# Nanobody design against a SpoIIAA-like protein

The target is a SpoIIAA-like protein from Reichenbachiella: MDYSDRIKIILHKGKEIYYFDFSELRADEHPWLMEIGFNQALKTNPKKIRYISNVAKTRLNLESKEKASEIFDILKEKGIEYKGAVIGITGIQRLIVSAIDRDTYFTNSLEKAKDWLVEH

The starting nanobody, numbered sequentially along its chain: QVQLVESGGGLVQAGGSLRLSCAASGFTVSDNYVGWYRQAPGKEREFVAAISVLTDSTYYADSVKGRFTISRDNAKNTVYLQMNSLKPEDTAVYYCAVNVGFSRYRGGVLSYWGQGTQVTVSS

Predicted starting complex, target first:
């Protein structure tokens, strides 16, 4: 499987949104692909990162939570603002994401995720 | 020009060890995620190991944890995979790969792969 097709840039209403397709992953794959996605966003030397994380059919575990926390701490240290929307998450796993970033927007609609990210 | 050249594959008995090397040019291994992947006959290519550039940590597939160790030598611009306690199930072509930049033409992250090196573990 070519993992490069999982990380894309969407242009929506003149703003760049990183789309991370983390759907249908093994749990041991998610932390690594998440770092790839954010590392690519960081290479543009951004002031703000808007992202959508699609985690449909992927179980998030403790390693995923810990890695996300490390990444967000790096963004905060660098003064980079970030806004995230998550698609395809179950009710139980929402607690994991909210513990990392309480401002995360949850939706099952890609269009609503895109609109929310550019409006906020 | 981005290139990745794997070496170190071969035939080894179960319980044995091999060290794979991935020599990189056209990018620096300290600034880019380089990972190891493998493909057994009739299977899809699967993730094996990667080394972080953001958090200085290593990642492993559950099937290889405790047996395989990824490392890098920044001076040689090379990434290694030390494979210990090899099992017949580890038989595959092993690839290294890097993800750099975005392609406006493809709409995704540019990936570059090595040619692969065969690892065969006999029982």

All structures and binding effects here are computed predictions, not measurements.

## Design 1: G101R

G101R in CDR3 is predicted to be harmful. The glycine hydrogen-bonds through its backbone to target Q40, whereas the arginine variant cannot be placed reliably. A long side chain may not fit where the loop runs so close to the target.

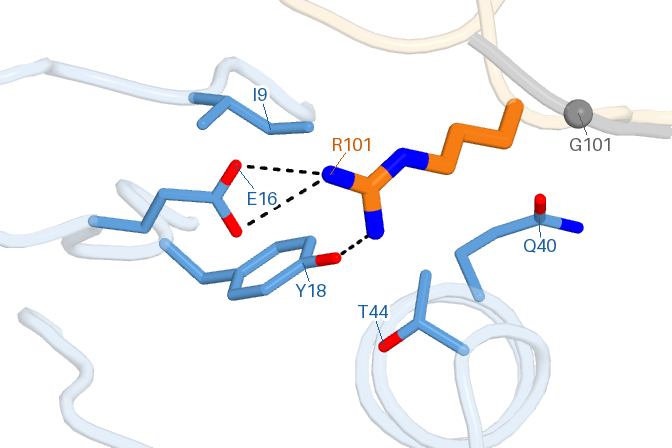
G101R near target I9, E16 and Q40, with the old side chain gray, the new one orange and target residues blue. In every panel, a dashed line is a polar contact in that particular model; the text follows the consensus of the predictions, so the two can differ.

## Design 2: Y33R/Y59F

With Y33R in CDR1 and Y59F in CDR2, predicted binding is weaker. Y33 lies against target W32, E35 and N39, and Y59 against target P31, W32 and K67. Both hydrogen-bond to E35, and Y59 also to K67. The new pose is uncertain, but losing the ring at 33 or the hydroxyl at 59 could be responsible.

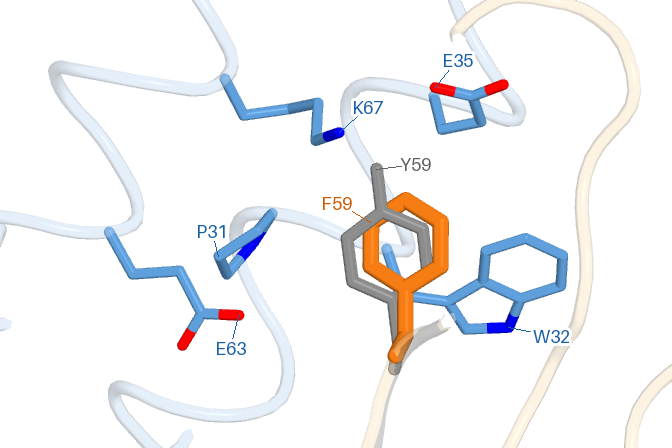
Y59F among target P31, W32, E35 and K67.

## Design 3: L54Q/S57W

The CDR2 pair L54Q/S57W ranks lower. L54 rests against target E35, N39 and L42, while S57 hydrogen-bonds to target K67. No dependable pose emerges. Glutamine may suit the leucine's site poorly, or tryptophan may be too bulky to replace serine.

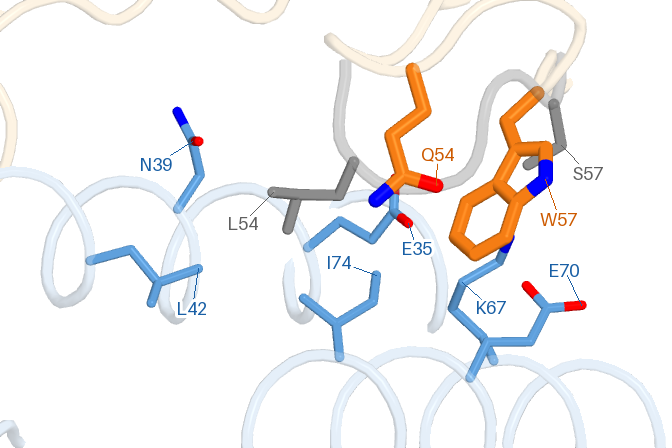
L54Q/S57W laid onto the earlier pose, near target N39, L42 and K67.

## Design 4: Y33R/S52E

Predicted affinity decreases sharply with Y33R/S52E. Both original residues hydrogen-bond to target E35, and the variant's placement is unresolved. Glutamate at CDR2 position 52 would put a larger, negative side chain beside that carboxylate, which may explain why this pair fares worse than the earlier one containing Y33R.

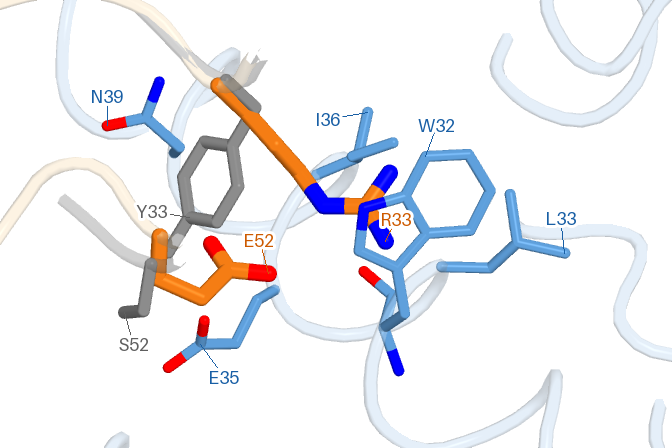
Y33R/S52E laid onto the earlier pose, near target W32, E35 and N39.

## Design 5: V53T/S103D

V53T/S103D makes the modelled interaction weaker. V53 in CDR2 only grazes target N39, and S103 in CDR3 has no lasting contact. The variant has no trustworthy pose, and these sparse contacts do not explain the loss.

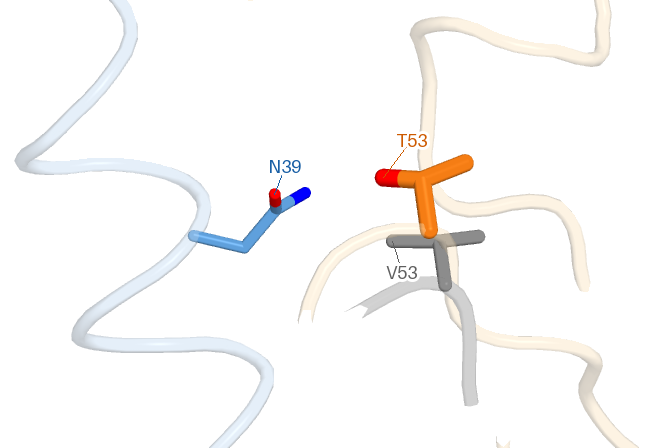
V53T beside target N39.

## Design 6: S57E/G108L

S57E/G108L ranks much lower. Glutamate could in principle pair with target K67, the hydrogen-bond partner of S57, but no reliable pose supports this. G108 in CDR3 skims target S4 and I7, where leucine might crowd the loop. Either mutation could be the cause.

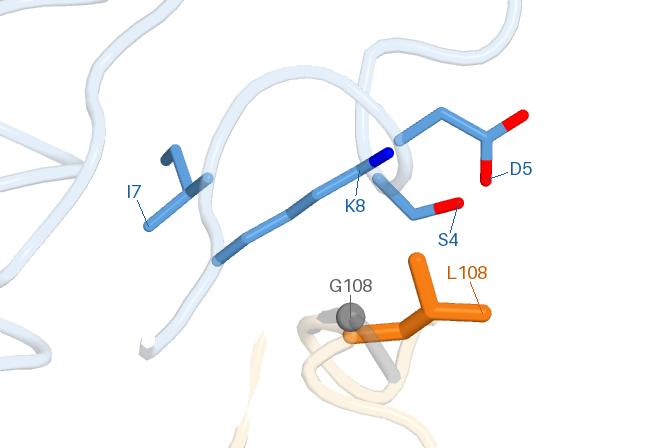
G108L near target S4, D5 and I7.

## Design 7: D31F

D31F in CDR1 is predicted to be very harmful. The aspartate makes only glancing contact with target K43, and the variant's pose is uncertain. A negative charge may suit the lysine's surroundings better than an aromatic ring does.

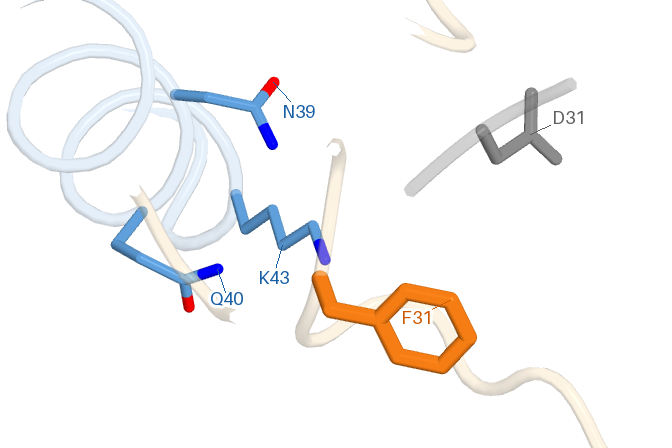
D31F laid onto the earlier pose, near target N39, Q40 and K43.

## Design 8: R106I

R106I in CDR3 is predicted to be harmless, ranking about level with the working design. The arginine's salt bridge to target D5 disappears, isoleucine finds no steady partner, and binder T55 loses contact with target E70. The salt bridge apparently contributes little, but with no gain the starting sequence remains the working design.

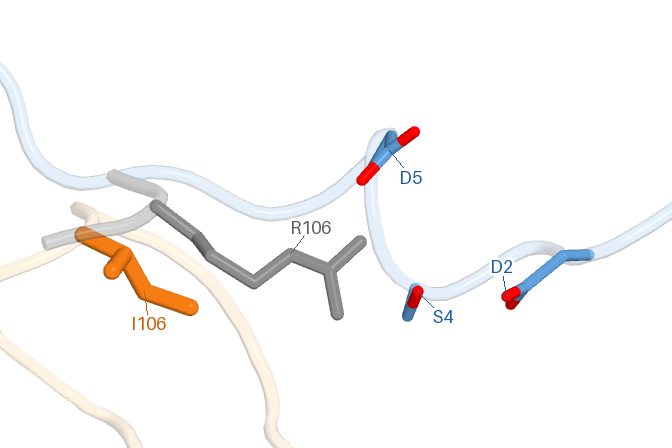
R106I near target D2, S4 and D5.

## Design 9: V53S

Predicted binding is weaker with V53S. Valine hardly reaches target N39, yet the serine variant cannot be positioned with confidence. Both polar replacements tried here accompany a loss, so valine may help shape CDR2.

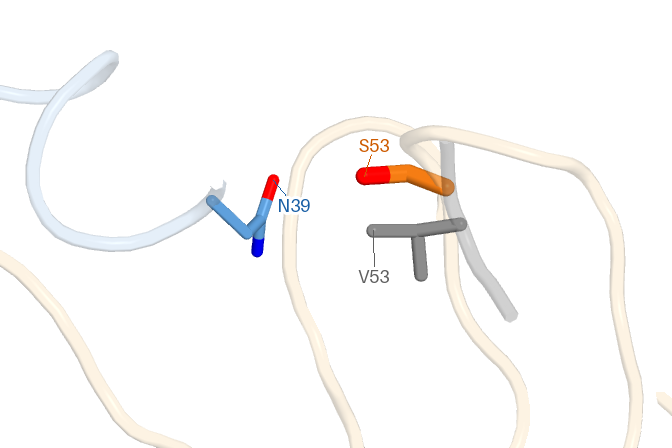
V53S beside target N39.

## Design 10: V109L

V109L in CDR3 is predicted to be helpful and enters the working design. Leucine keeps the backbone hydrogen bonds to target S4 and I7 and the contacts with I7 and Q40, while adding packing against S4 and I36. Its longer reach probably fills this partly hydrophobic site better. In CDR2, L54 gains contact with target I74, and T55 gains packing and a backbone hydrogen bond with target E35.

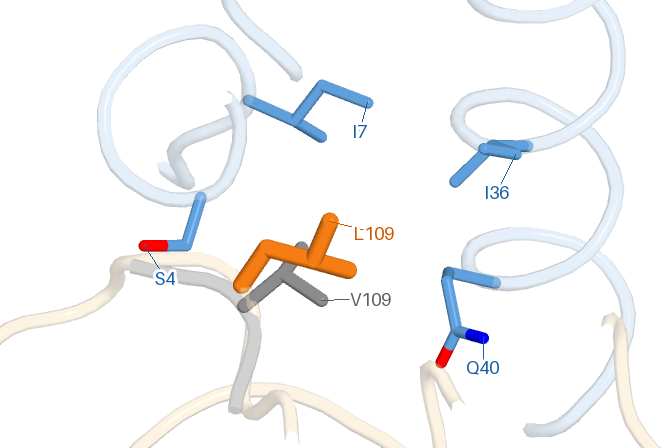
V109L among target S4, I7, I36 and Q40.

## Design 11: S52N/F102L

S52N/F102L ranks below the new working design. N52 keeps the hydrogen bond to target E35 and presses against it, while binder T55 loses its hold on that glutamate. In CDR3, L102 retains the phenylalanine's contacts with target I7, I9, Y18 and Q40 but not K8. Crowding by asparagine is plausible, though the mutations are not separated.

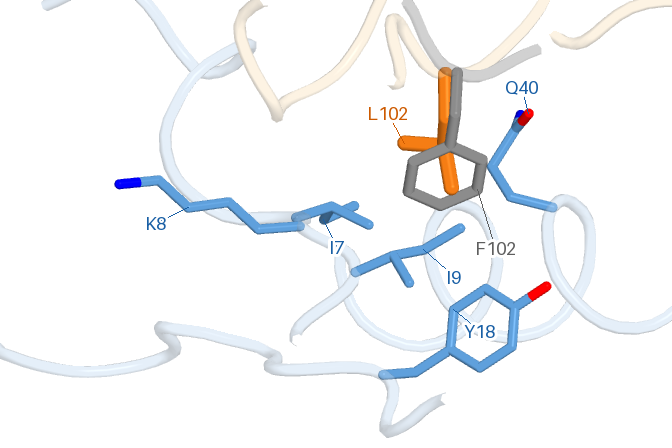
F102L among target I7, K8, I9, Y18 and Q40.

## Design 12: L109R

With L109R, the modelled interaction gets much weaker. Leucine nestles against target I7 and I36, whereas the arginine variant has no credible placement. Burying a charge between those isoleucines is probably costly.

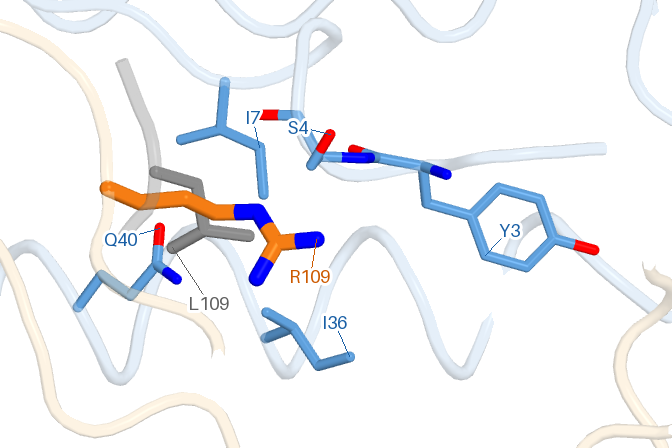
L109R near target S4, I7, I36 and Q40.

## Design 13: F102Y/L109N

Predicted affinity decreases with F102Y/L109N. Y102 keeps target K8 and I9 but loses I7, Y18 and Q40. N109 hydrogen-bonds to target Q40 and the backbone of S4 and I7, but no longer reaches I36. Binder N99 gains a hydrogen bond to Q40, while G101 and G107 lose backbone bonds to the target. The new polar contacts seem not to repay these losses.

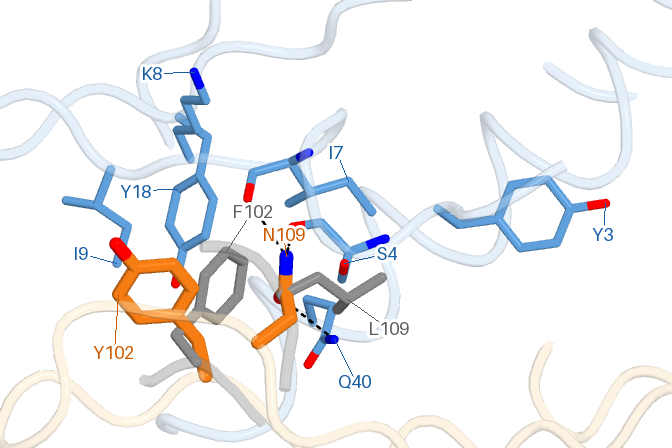
F102Y/L109N near target S4, I7, I9, Y18 and Q40.

## Design 14: N99I/F102L

The CDR3 pair N99I/F102L ranks higher and becomes the working design. I99 trades a backbone hydrogen bond to target Q40 for hydrophobic contact with I36. L102 again keeps all the phenylalanine's packing partners except target K8, and binder R104 settles against target I9. Binder N32, G101 and G107 lose hydrogen bonds, so better packing may outweigh them. F102L also appears in the lower-ranked Design 11, which points toward I99 without proving it.

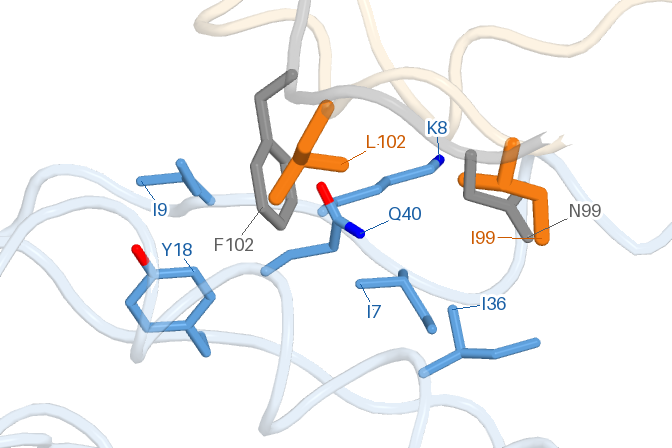
N99I/F102L among target I7, I9, Y18, I36 and Q40.

## Design 15: L102V/G108A

Predicted binding is far weaker with L102V/G108A. The shorter V102 holds target I9 and Q40 but loses I7 and Y18, and A108 remains as peripheral as the glycine. Binder N32 and G101 regain hydrogen bonds, but framework E46 and K65 lose salt bridges to target R26 and E63. An underfilled site at 102 or a stiffer loop at 108 could be responsible.

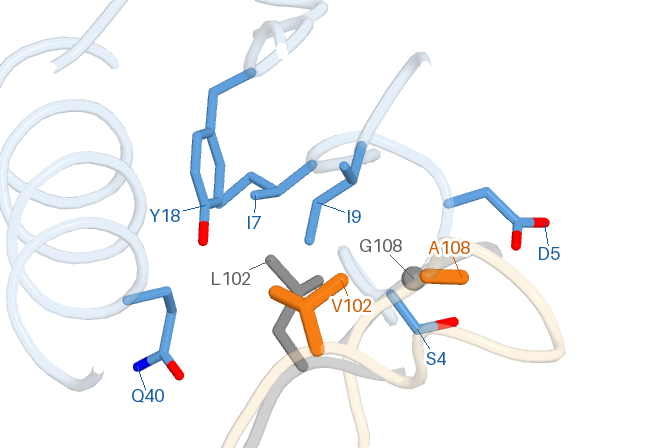
L102V/G108A near target S4, I7, I9, Y18 and Q40.

## Design 16: Y33D/S52G

Predicted affinity increases greatly with Y33D/S52G, and both mutations join the working design. By this stage Y33 leans only on target I36. D33 instead touches target W32 and hydrogen-bonds to N39, despite the like charge of nearby E35. G52 gives up the serine's hydrogen bond to E35.

Elsewhere in the binder, D31 and V53 gain backbone hydrogen bonds to target K43 and E35, respectively, and framework Y37 hydrogen-bonds to W32, although L54 loses its packing against E35. Smaller side chains may let the loops sit closer, consistent with the losses in designs carrying E or N at 52. Neither mutation is tested alone.

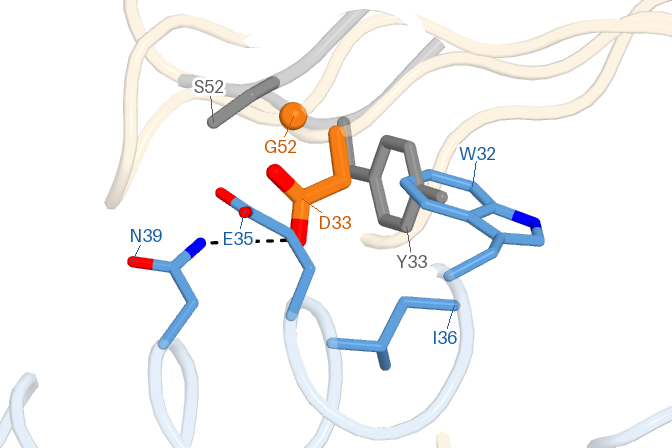
Y33D/S52G near target W32, E35, I36 and N39.

## Design 17: D31Q/D56L

D31Q/D56L ranks far lower. Q31 loses the backbone hydrogen bond to target K43, while L56 in CDR2 only brushes target E35, as the aspartate did. Binder E46 loses its salt bridge to target R26, and L102 its backbone bond to target Q40. Together with D31F, this suggests a preference for aspartate at 31, though D56L may contribute.

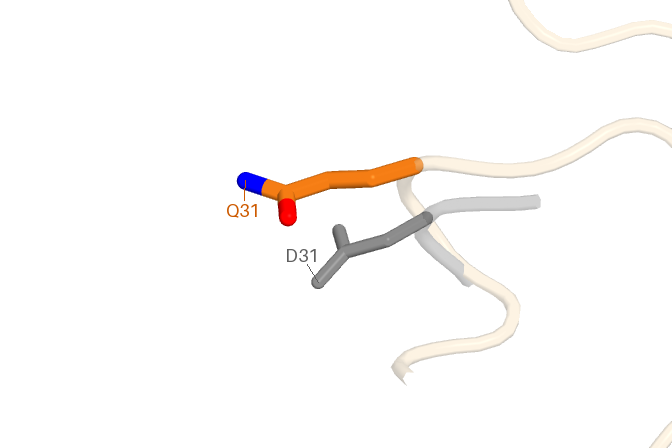
D31Q, with no target residue close enough to be drawn.

## What the target wants from a binder

Design 16 is the best overall. It carries Y33D/S52G/N99I/F102L/V109L and ranks far above the start, with a confidently predicted interface.

Its sequence is: QVQLVESGGGLVQAGGSLRLSCAASGFTVSDNDVGWYRQAPGKEREFVAAIGVLTDSTYYADSVKGRFTISRDNAKNTVYLQMNSLKPEDTAVYYCAVIVGLSRYRGGLLSYWGQGTQVTVSS

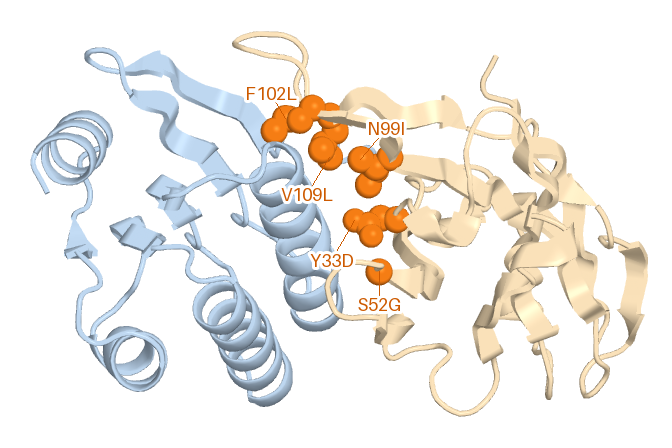
The final complex, with the target pale blue, the binder pale orange and the side chains that differ from the start as orange spheres.

The predictions favor aliphatic CDR3 side chains with enough reach: I99 against target I36, L102 against I7, I9 and Y18, and L109 against I7 and I36. Binder R104 and Y105 add polar contacts to target E16, whereas R106 appears dispensable.

Around target W32, E35 and N39, they favor the small pair D33 and G52. Binder L54 covers a hydrophobic patch including target L42, I71 and I74, while T55, S57 and Y59 offer hydroxyls to target K67, with T55 and Y59 also bonding to E35. Framework Y37 and F47 contact target W32.

The clearest things to avoid are arginine at binder positions 101 and 109, phenylalanine at 31 and serine at 53. Paired mutations also caution against enlarging 52, 57 or 108 and against valine or tyrosine at 102, though their individual effects remain uncertain.